# Designing a minibinder for the DNA-binding protein HU

The target is the DNA-binding protein HU from Ligilactobacillus salivarius.

Target sequence: MVVETLNKADFVSKIAADNQITKKVAAEALEIVISGVKDVLAENKTLRLTGFATFETVYQEEHERKLGFTGETVTVPAGYRHKVKLAEKLKK

Starting binder sequence: SPETEQAIEEGADDAAENIQNIVNGDGDDEEDEFVVDVPAKNPDASAAILIAAIPVLLNIKKNGGKKKLSKKDLKKTIVKTAKSFQ

In silico complex, binder last:
């Protein structure tokens, strides 16, 4: 089976159908949530959505990352990074 | 904004490489599976990219990680989705 990718409009339609609400209501709710994530990251804070994901800002020192396909190594420069980590529940 | 869209292009390149390593890694990296990060240059771009990455990561889990994915295809998917949040 081909894996589908949903954009914002597709996701809004799915939310509306799944929750039996209008697309307008679903779109407004989604925009509020996305805006909230943007605000948390702009403040360099951590957002933990229990059962879903954690968004955070972390400092990473310069390090090497091994490319799994070729085995090549790339150097990642030091700096602050915004990070998302999926909840353990979603990994299963 | 044009600045945010440019930051999405640049950050998505980094995120796509990160995801490619998760999918195609035959190494012994056992920590923090399904973790994606981007440079903290533009919070609006970061939010868009990281949110867009979540469904990509979930698809990888569903497919059991058996398919090898090109960085180009991953970046294209992430950019398209992240820009839709703008």
């Amino acid at each position: 089976m081909v894996v589908e990718t949903l954009n914002k409009a597709d996701f809004v339609s799915k939310i509306a159908a799944d929750n039996q609400i209008t697309k307008k209501v679903a779109a407004e709710a989604l925009e509020i949530v996305i805006s909230g994530v943007k605000d948390v990251l702009a403040e360099n804070k951590t957002l933990r959505l229990t059962g879903f994901a954690t968004f955070e800002t972390v400092y990473q020192e310069e390090h090497e990352r091994k490319l799994g396909f070729t085995g090549e190594t790339v150097t990642v420069p030091a700096g602050y990074r915004h990070k998302v980590k999926l909840a353990e529940k979603l990994k299963k | 904004s044009p600045e945010t869209e440019q930051a999405i292009e640049e950050g998505a390149d980094d995120a796509a490489e990160n995801i490619q390593n998760i999918v195609n890694g035959d190494g012994d990296d056992e920590e923090d599976e399904f973790v994606v990060d981007v440079p903290a240059k533009n919070p609006d771009a970061s939010a868009a990219i990281l949110i867009a990455a979540i469904p990509v990561l979930l698809n990888i889990k569903k497919n059991g990680g058996k398919k090898k994915l090109s960085k180009k295809d991953l970046k294209k998917t992430i950019v398209k989705t992240a820009k839709s949040f703008q």

All structures and outcomes here come from computational prediction, not from measurement.

1. V35T+N59H+K61L. Binder loop residue Val35 touches target Lys83 and Lys85. In binder helix 2, Asn59 contacts target Val3 and Glu4, and Lys61 hydrogen-bonds to the backbone of target Leu90, Lys91 and Lys92. Predicted affinity is essentially unchanged, so the starting design stays. The new residues touch target Lys83, Val3 and Lys91, respectively, suggesting that the lost hydrogen bonds are dispensable.

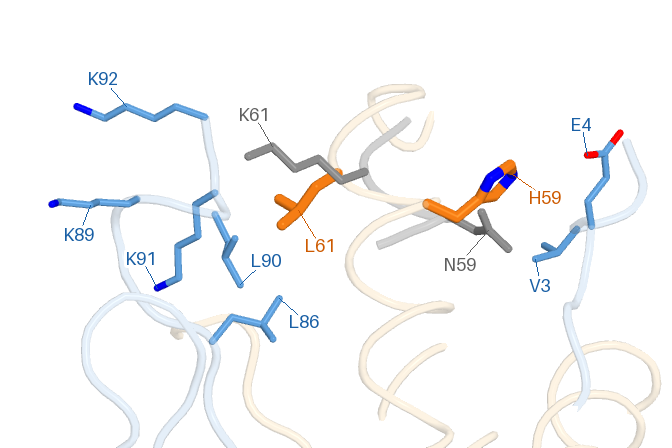
K61L and N59H (old side chains gray, new orange) near target Val3, Glu4 and Leu90 to Lys92 (blue). Throughout, dashed lines are the polar contacts of just the one model drawn; the discussion ignores those that don't recur across predictions.

2. G25A+I51S+I54Y. Binder loop residue Gly25 has no lasting contact. In helix 2, Ile51 rests against target Ile34, Val37 and Phe55, and Ile54 against target Phe52, Val84 and Leu86. The calculation strongly disfavors this mutant and cannot place it reliably. This greasy surface may suit neither a small polar serine nor a bulky tyrosine.

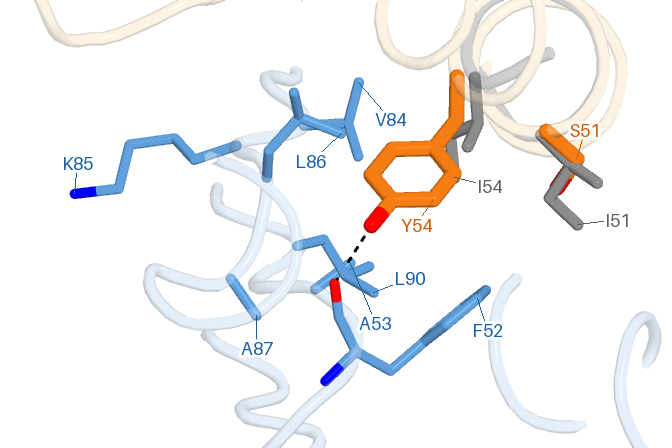
I54Y and I51S with target Phe52, Val84 and Leu86.

3. D32M+I54T+S84N. Binder loop residue Asp32 pairs with target Lys85, Ile54 covers the hydrophobic patch, and Ser84 in helix 3 hydrogen-bonds to the target Lys8 backbone. Predicted affinity is far lower, with no dependable pose. Losing a salt bridge or making position 54 polar could be responsible.

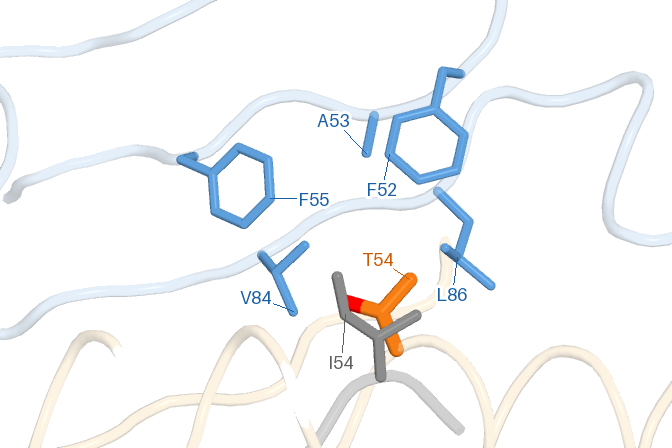
I54T with target Phe52, Val84 and Leu86.

4. V35T+D37S+K61R. Binder Val35 and Lys61 touch the target's lysine-rich end, while strand residue Asp37 forms salt bridges with target Arg65 and Arg81. The modelled interface is about as good, and nothing is carried forward. Ser37 hydrogen-bonds to target Arg81, perhaps compensating for the lost charge, and Arg61 preserves the lysine's backbone bonds.

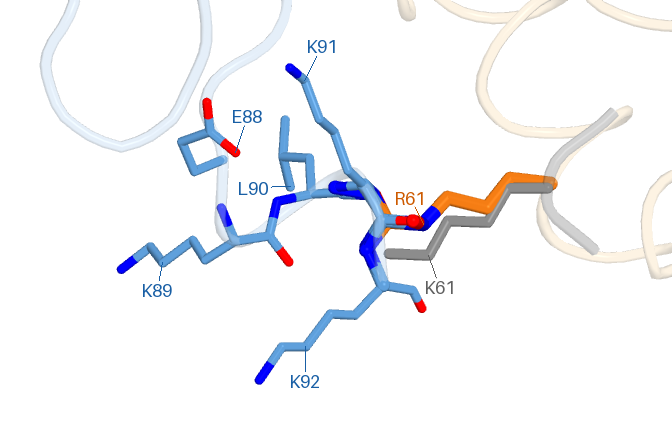
K61R with target Leu90, Lys91 and Lys92.

5. E17T+E33Q+L50Y. Binder Glu17 in helix 1 touches target Leu67, loop residue Glu33 grazes target Lys91, and Leu50 in helix 2 nestles among target Phe55, His82, Lys83 and Val84. This mutant is predicted to bind much worse, and its placement is uncertain. Tyrosine may overfill the leucine's space.

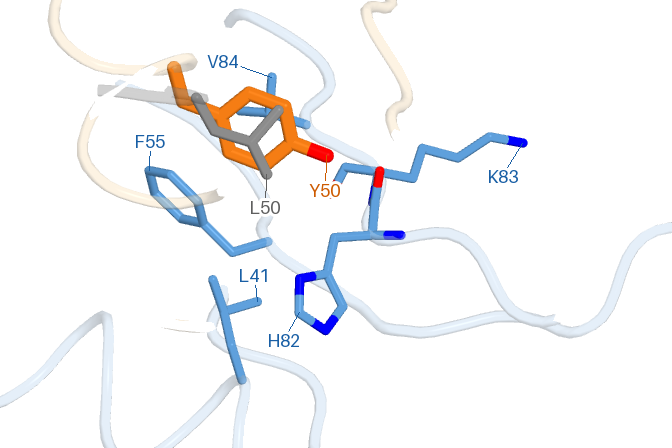
L50Y with target Phe55, His82 and Val84.

6. V36F+I51F+S84K. Binder Val36 pairs backbone to backbone with target Val84, Ile51 meets target Ile34, Val37 and Phe55, and Ser84 bonds to target Lys8. The modelled interface deteriorates sharply, leaving no reliable arrangement. All three swaps add bulk, so crowding is plausible.

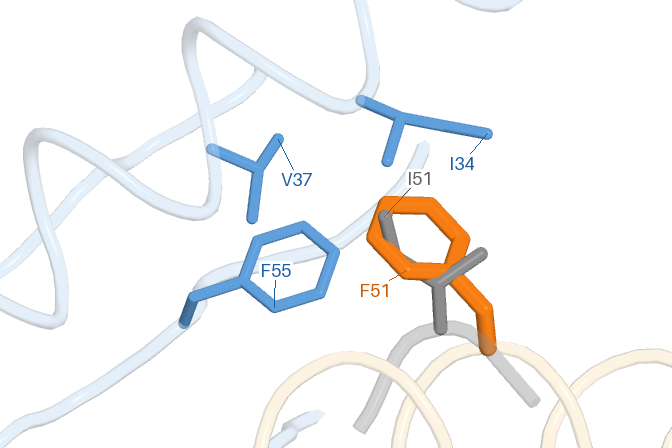
I51F with target Ile34, Val37 and Phe55.

7. E17H+S46M+K61L. Binder Glu17 touches target Leu67, Ser46 in helix 2 hydrogen-bonds to target His82, and Lys61 holds the target's C-terminus. Predicted affinity is much lower, and no convincing complex emerges. Since mutant 1 tolerated K61L, suspicion falls on the other swaps, particularly the methionine, which cannot replace serine's hydroxyl.

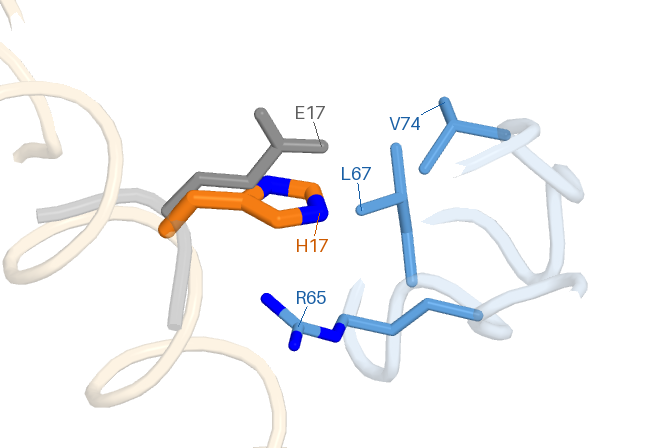
E17H, overlaid on the earlier design's pose, with target Arg65, Leu67 and Val74.

8. P39T+I54A+K68L. Binder strand residue Pro39 leans on target Arg81, Ile54 covers target Phe52, Val84 and Leu86, and loop residue Lys68 makes no persistent contact. The mutant is heavily disfavored by the calculation, with its pose unresolved. Alanine probably leaves a gap, although losing the rigid proline may also matter.

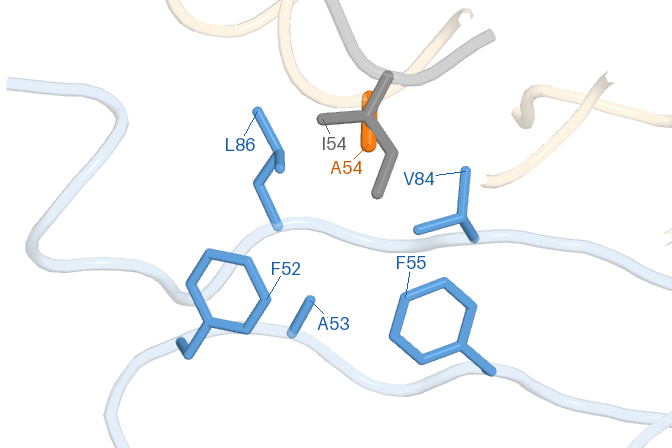
I54A with target Phe52, Val84 and Leu86.

9. F34D+K61L+T77D. Binder loop residue Phe34 touches target Leu86 and Lys91, Lys61 holds the target's C-terminus, and Thr77 in helix 3 meets target Thr5. Predicted affinity hardly moves, so the starting design remains. Asp34 gains a salt bridge with target Lys91, possibly offset by repulsion from target Glu88, while Asp77 only brushes target Thr5.

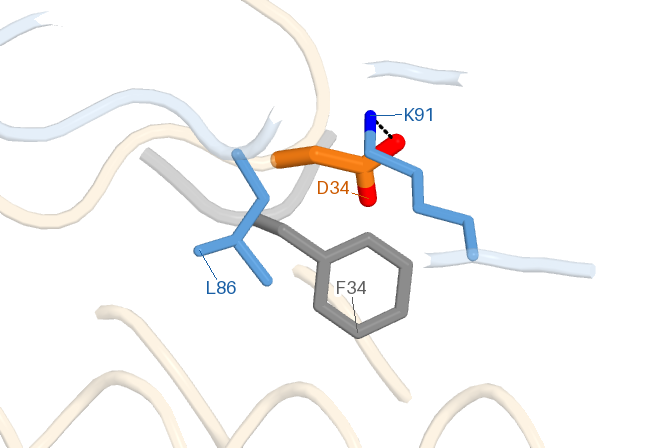
F34D with target Leu86 and Lys91.

10. V35F+A40E+L58G. Binder Val35 touches target Lys83 and Lys85. Ala40, just past the binder's strand, bonds to the target Tyr80 backbone and sits against Arg81 and His82. Binder Leu58 in helix 2 covers target Leu86 and Leu90. The mutant is predicted to bind far worse, without a trustworthy pose. Glutamate may not fit, and glycine both removes packing and tends to destabilize helices.

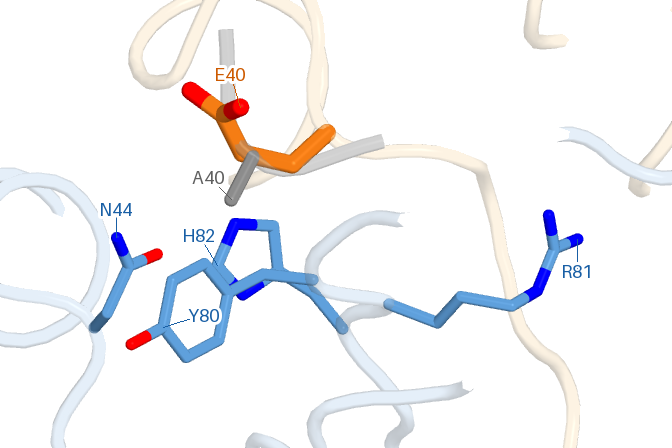
A40E with target Tyr80, Arg81 and His82.

11. A40R+P43S+L58F. Binder Ala40 adjoins target Tyr80, Pro43 at the start of helix 2 touches target Leu41, Ala42 and His82, and Leu58 covers target Leu86 and Leu90. The modelled interface deteriorates greatly and loses its defined geometry. With both charges now tried at position 40, limited space seems a plausible cause.

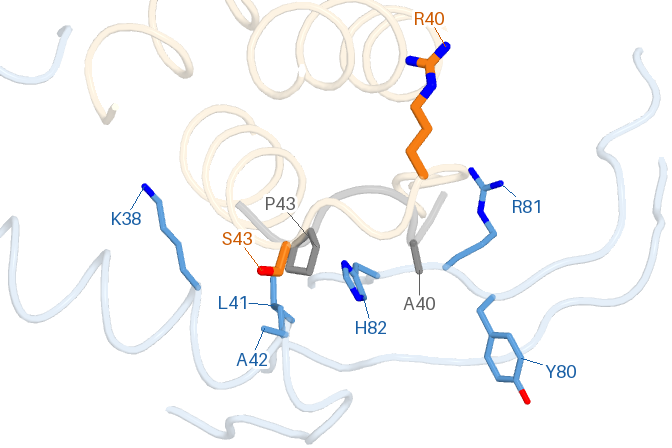
A40R and P43S, overlaid on the earlier design's pose, with target Leu41, Ala42, Tyr80 and His82.

12. D37S+A40D+I51V. Binder Asp37 pairs with target Arg65 and Arg81, Ala40 adjoins target Tyr80, and Ile51 meets target Ile34, Val37 and Phe55. Predicted affinity is far lower, and the docking is unreliable. Mutant 4 tolerated D37S, which points toward the charge at 40 or the shorter side chain at 51.

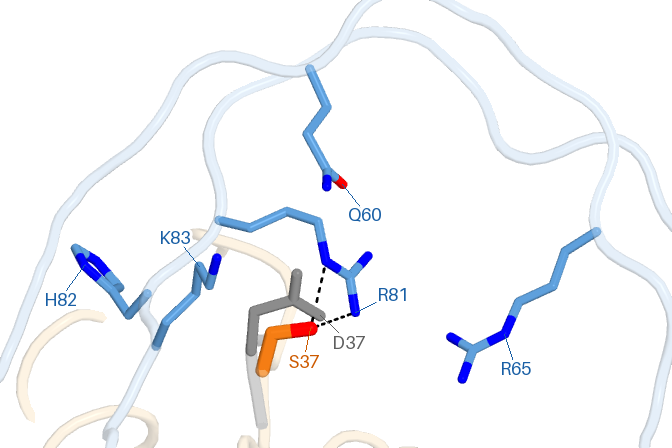
D37S with target Gln60, Arg65 and Arg81.

13. D37Q+A40E+Q86E. Binder Asp37 engages the target arginines, Ala40 adjoins target Tyr80, and terminal Gln86 skims target Lys38. The calculation strongly disfavors the combination and settles on no clear pose. Replacing Ala40 is again a suspect, though it is never tested alone.

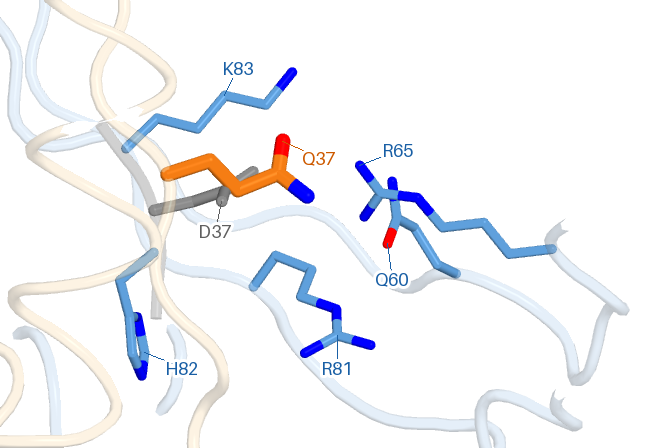
D37Q with target Gln60, Arg65 and Arg81.

14. F34D+P55L+K61L. Binder Phe34 touches target Leu86 and Lys91, Pro55 in helix 2 has no regular contact, and Lys61 holds the target's C-terminus. Predicted affinity is higher, making this the best design so far. Asp34 and Leu61 engage target Lys91, Leu55 grazes target Thr5 and Leu6, and binder Ile54 now reaches target Phe55. Removing a mid-helix proline may improve the helix's fit, but the comparison with mutant 9 is inexact because that also carried T77D.

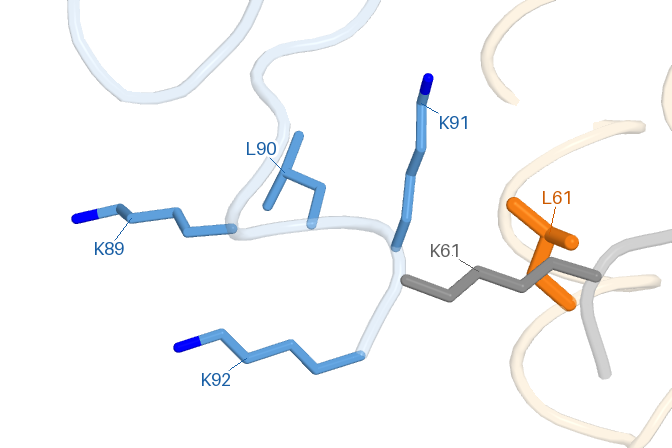
K61L with target Leu90, Lys91 and Lys92.

15. V35W+D37S+P43L. In the new best design, binder Val35 touches target Lys83 and Lys85, Asp37 contacts target Gln60, Arg81 and Lys83, and Pro43 meets target Leu41, Ala42 and His82. The modelled interface improves, and all three swaps are kept. Trp35 spreads across target Thr54, Glu56 and Lys83 to Lys85, Ser37 hydrogen-bonds to target Arg81, and Leu43 touches target Lys38, which now pairs with binder Asp44. The broad indole ring, well suited to lying against lysine chains, probably contributes.

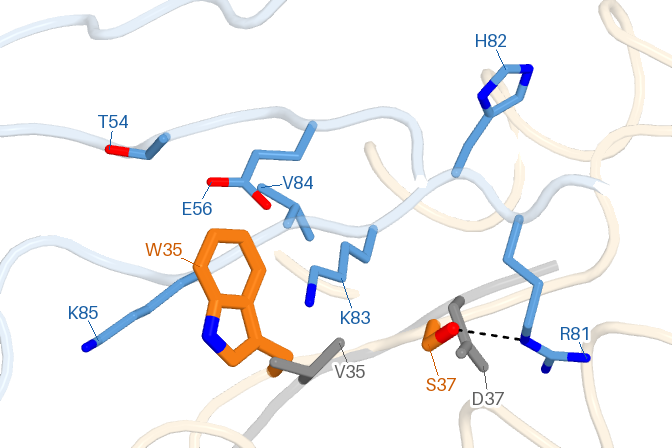
D37S and V35W with target Thr54, Glu56, Arg81, Lys83 and Lys85.

16. D14S+D34E+I54E. Binder Asp14 in helix 1 pairs with target Arg65 and Arg81, Asp34 pairs with target Lys91, and Ile54 fills the hydrophobic patch. This mutant is predicted to bind much worse than mutant 15. Ser14 manages only a hydrogen bond to target Arg81, Glu34 switches to target Lys85, and Glu54 loses target Phe52 and Phe55. Placing a charge among nonpolar residues is likely costly.

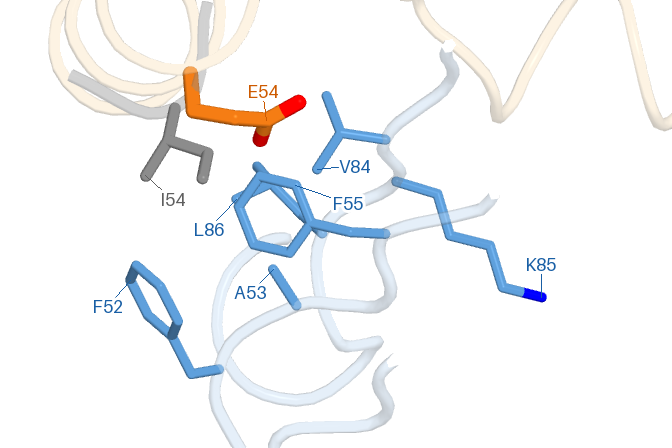
I54E with target Phe52, Phe55, Val84 and Leu86.

17. N59H+I60W+T77Q. Binder Asn59 bonds to the target Glu4 backbone, while binder Ile60 in helix 2 and Thr77 both touch target Val3. The calculation favors this mutant over mutant 15, and it becomes the best design so far. His59 contacts target Val3 and Leu6, and Gln77 lies along target Val2, Val3 and Leu6, bonding to the Val3 backbone. A firmer grip on the target's N-terminus may explain the gain. Trp60 has no stable target contact, so its role is unclear.

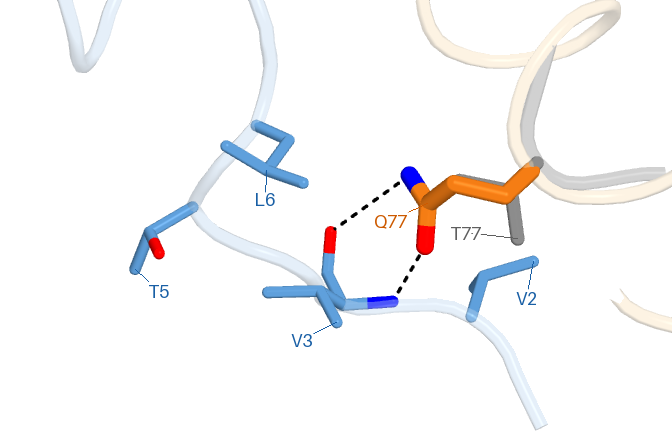
T77Q with target Val2, Val3 and Leu6.

18. S37Y+T81M+F85N. Binder Ser37 hydrogen-bonds to target Arg81. In helix 3, Thr81 bonds to the target Leu6 backbone and Phe85 rests on target Lys8 and Ile34. Predicted affinity is far lower than for mutant 17. Tyr37 and Met81 still touch the target but lack those hydrogen bonds, and Asn85 merely grazes target Lys8. These losses probably add up.

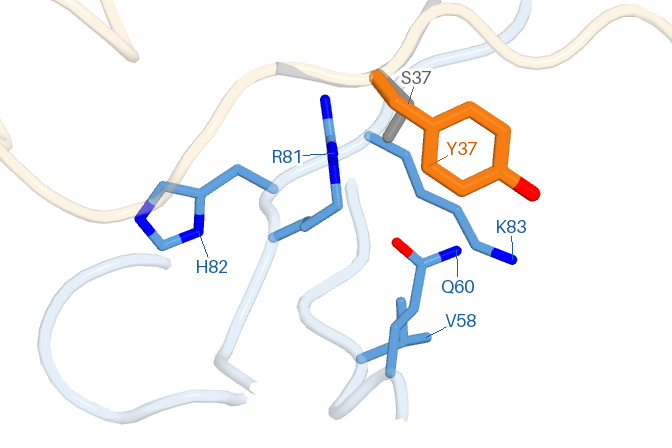
S37Y with target Gln60, Arg81 and Lys83.

The best design overall is mutant 17, which carries F34D+V35W+D37S+P43L+P55L+N59H+I60W+K61L+T77Q and is predicted to bind far better than the start.

Final binder sequence: SPETEQAIEEGADDAAENIQNIVNGDGDDEEDEDWVSVPAKNLDASAAILIAAILVLLHWLKNGGKKKLSKKDLKKQIVKTAKSFQ

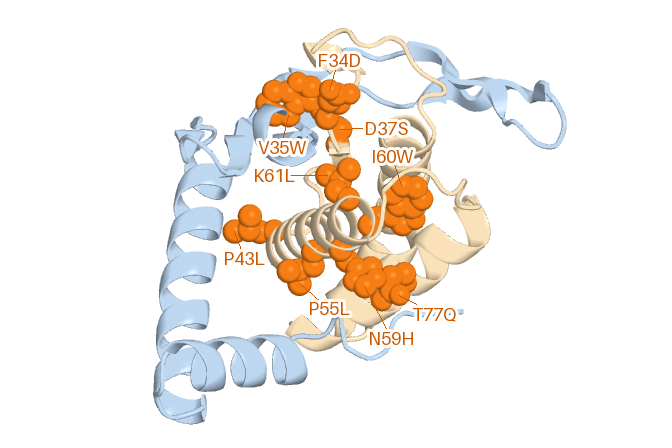
The final complex, with the target pale blue, the binder pale orange and side chains that differ from the start as orange spheres.

The predictions favor a binder that pairs its backbone with the target's Tyr80 to Val84 strand through positions 36, 38 and 40, and covers the neighboring hydrophobic surface with Leu50, Ile51, Ile54 and Leu58. Around this core, the preferred binder has a broad aromatic at 35, serine or aspartate at 37, and acids at 14, 34 and 44 facing the target's arginines and lysines. It also has leucine rather than proline at 55, and His59, Gln77, Thr81 and Phe85 against the target's N-terminal region. Binder position 61 is comparatively tolerant.

The calculations argue against charged residues in place of binder Ala40, and against shrinking, enlarging or adding polarity to the core at 50, 51, 54 and 58. Because every mutant combines several swaps, these preferences for individual positions remain inferences.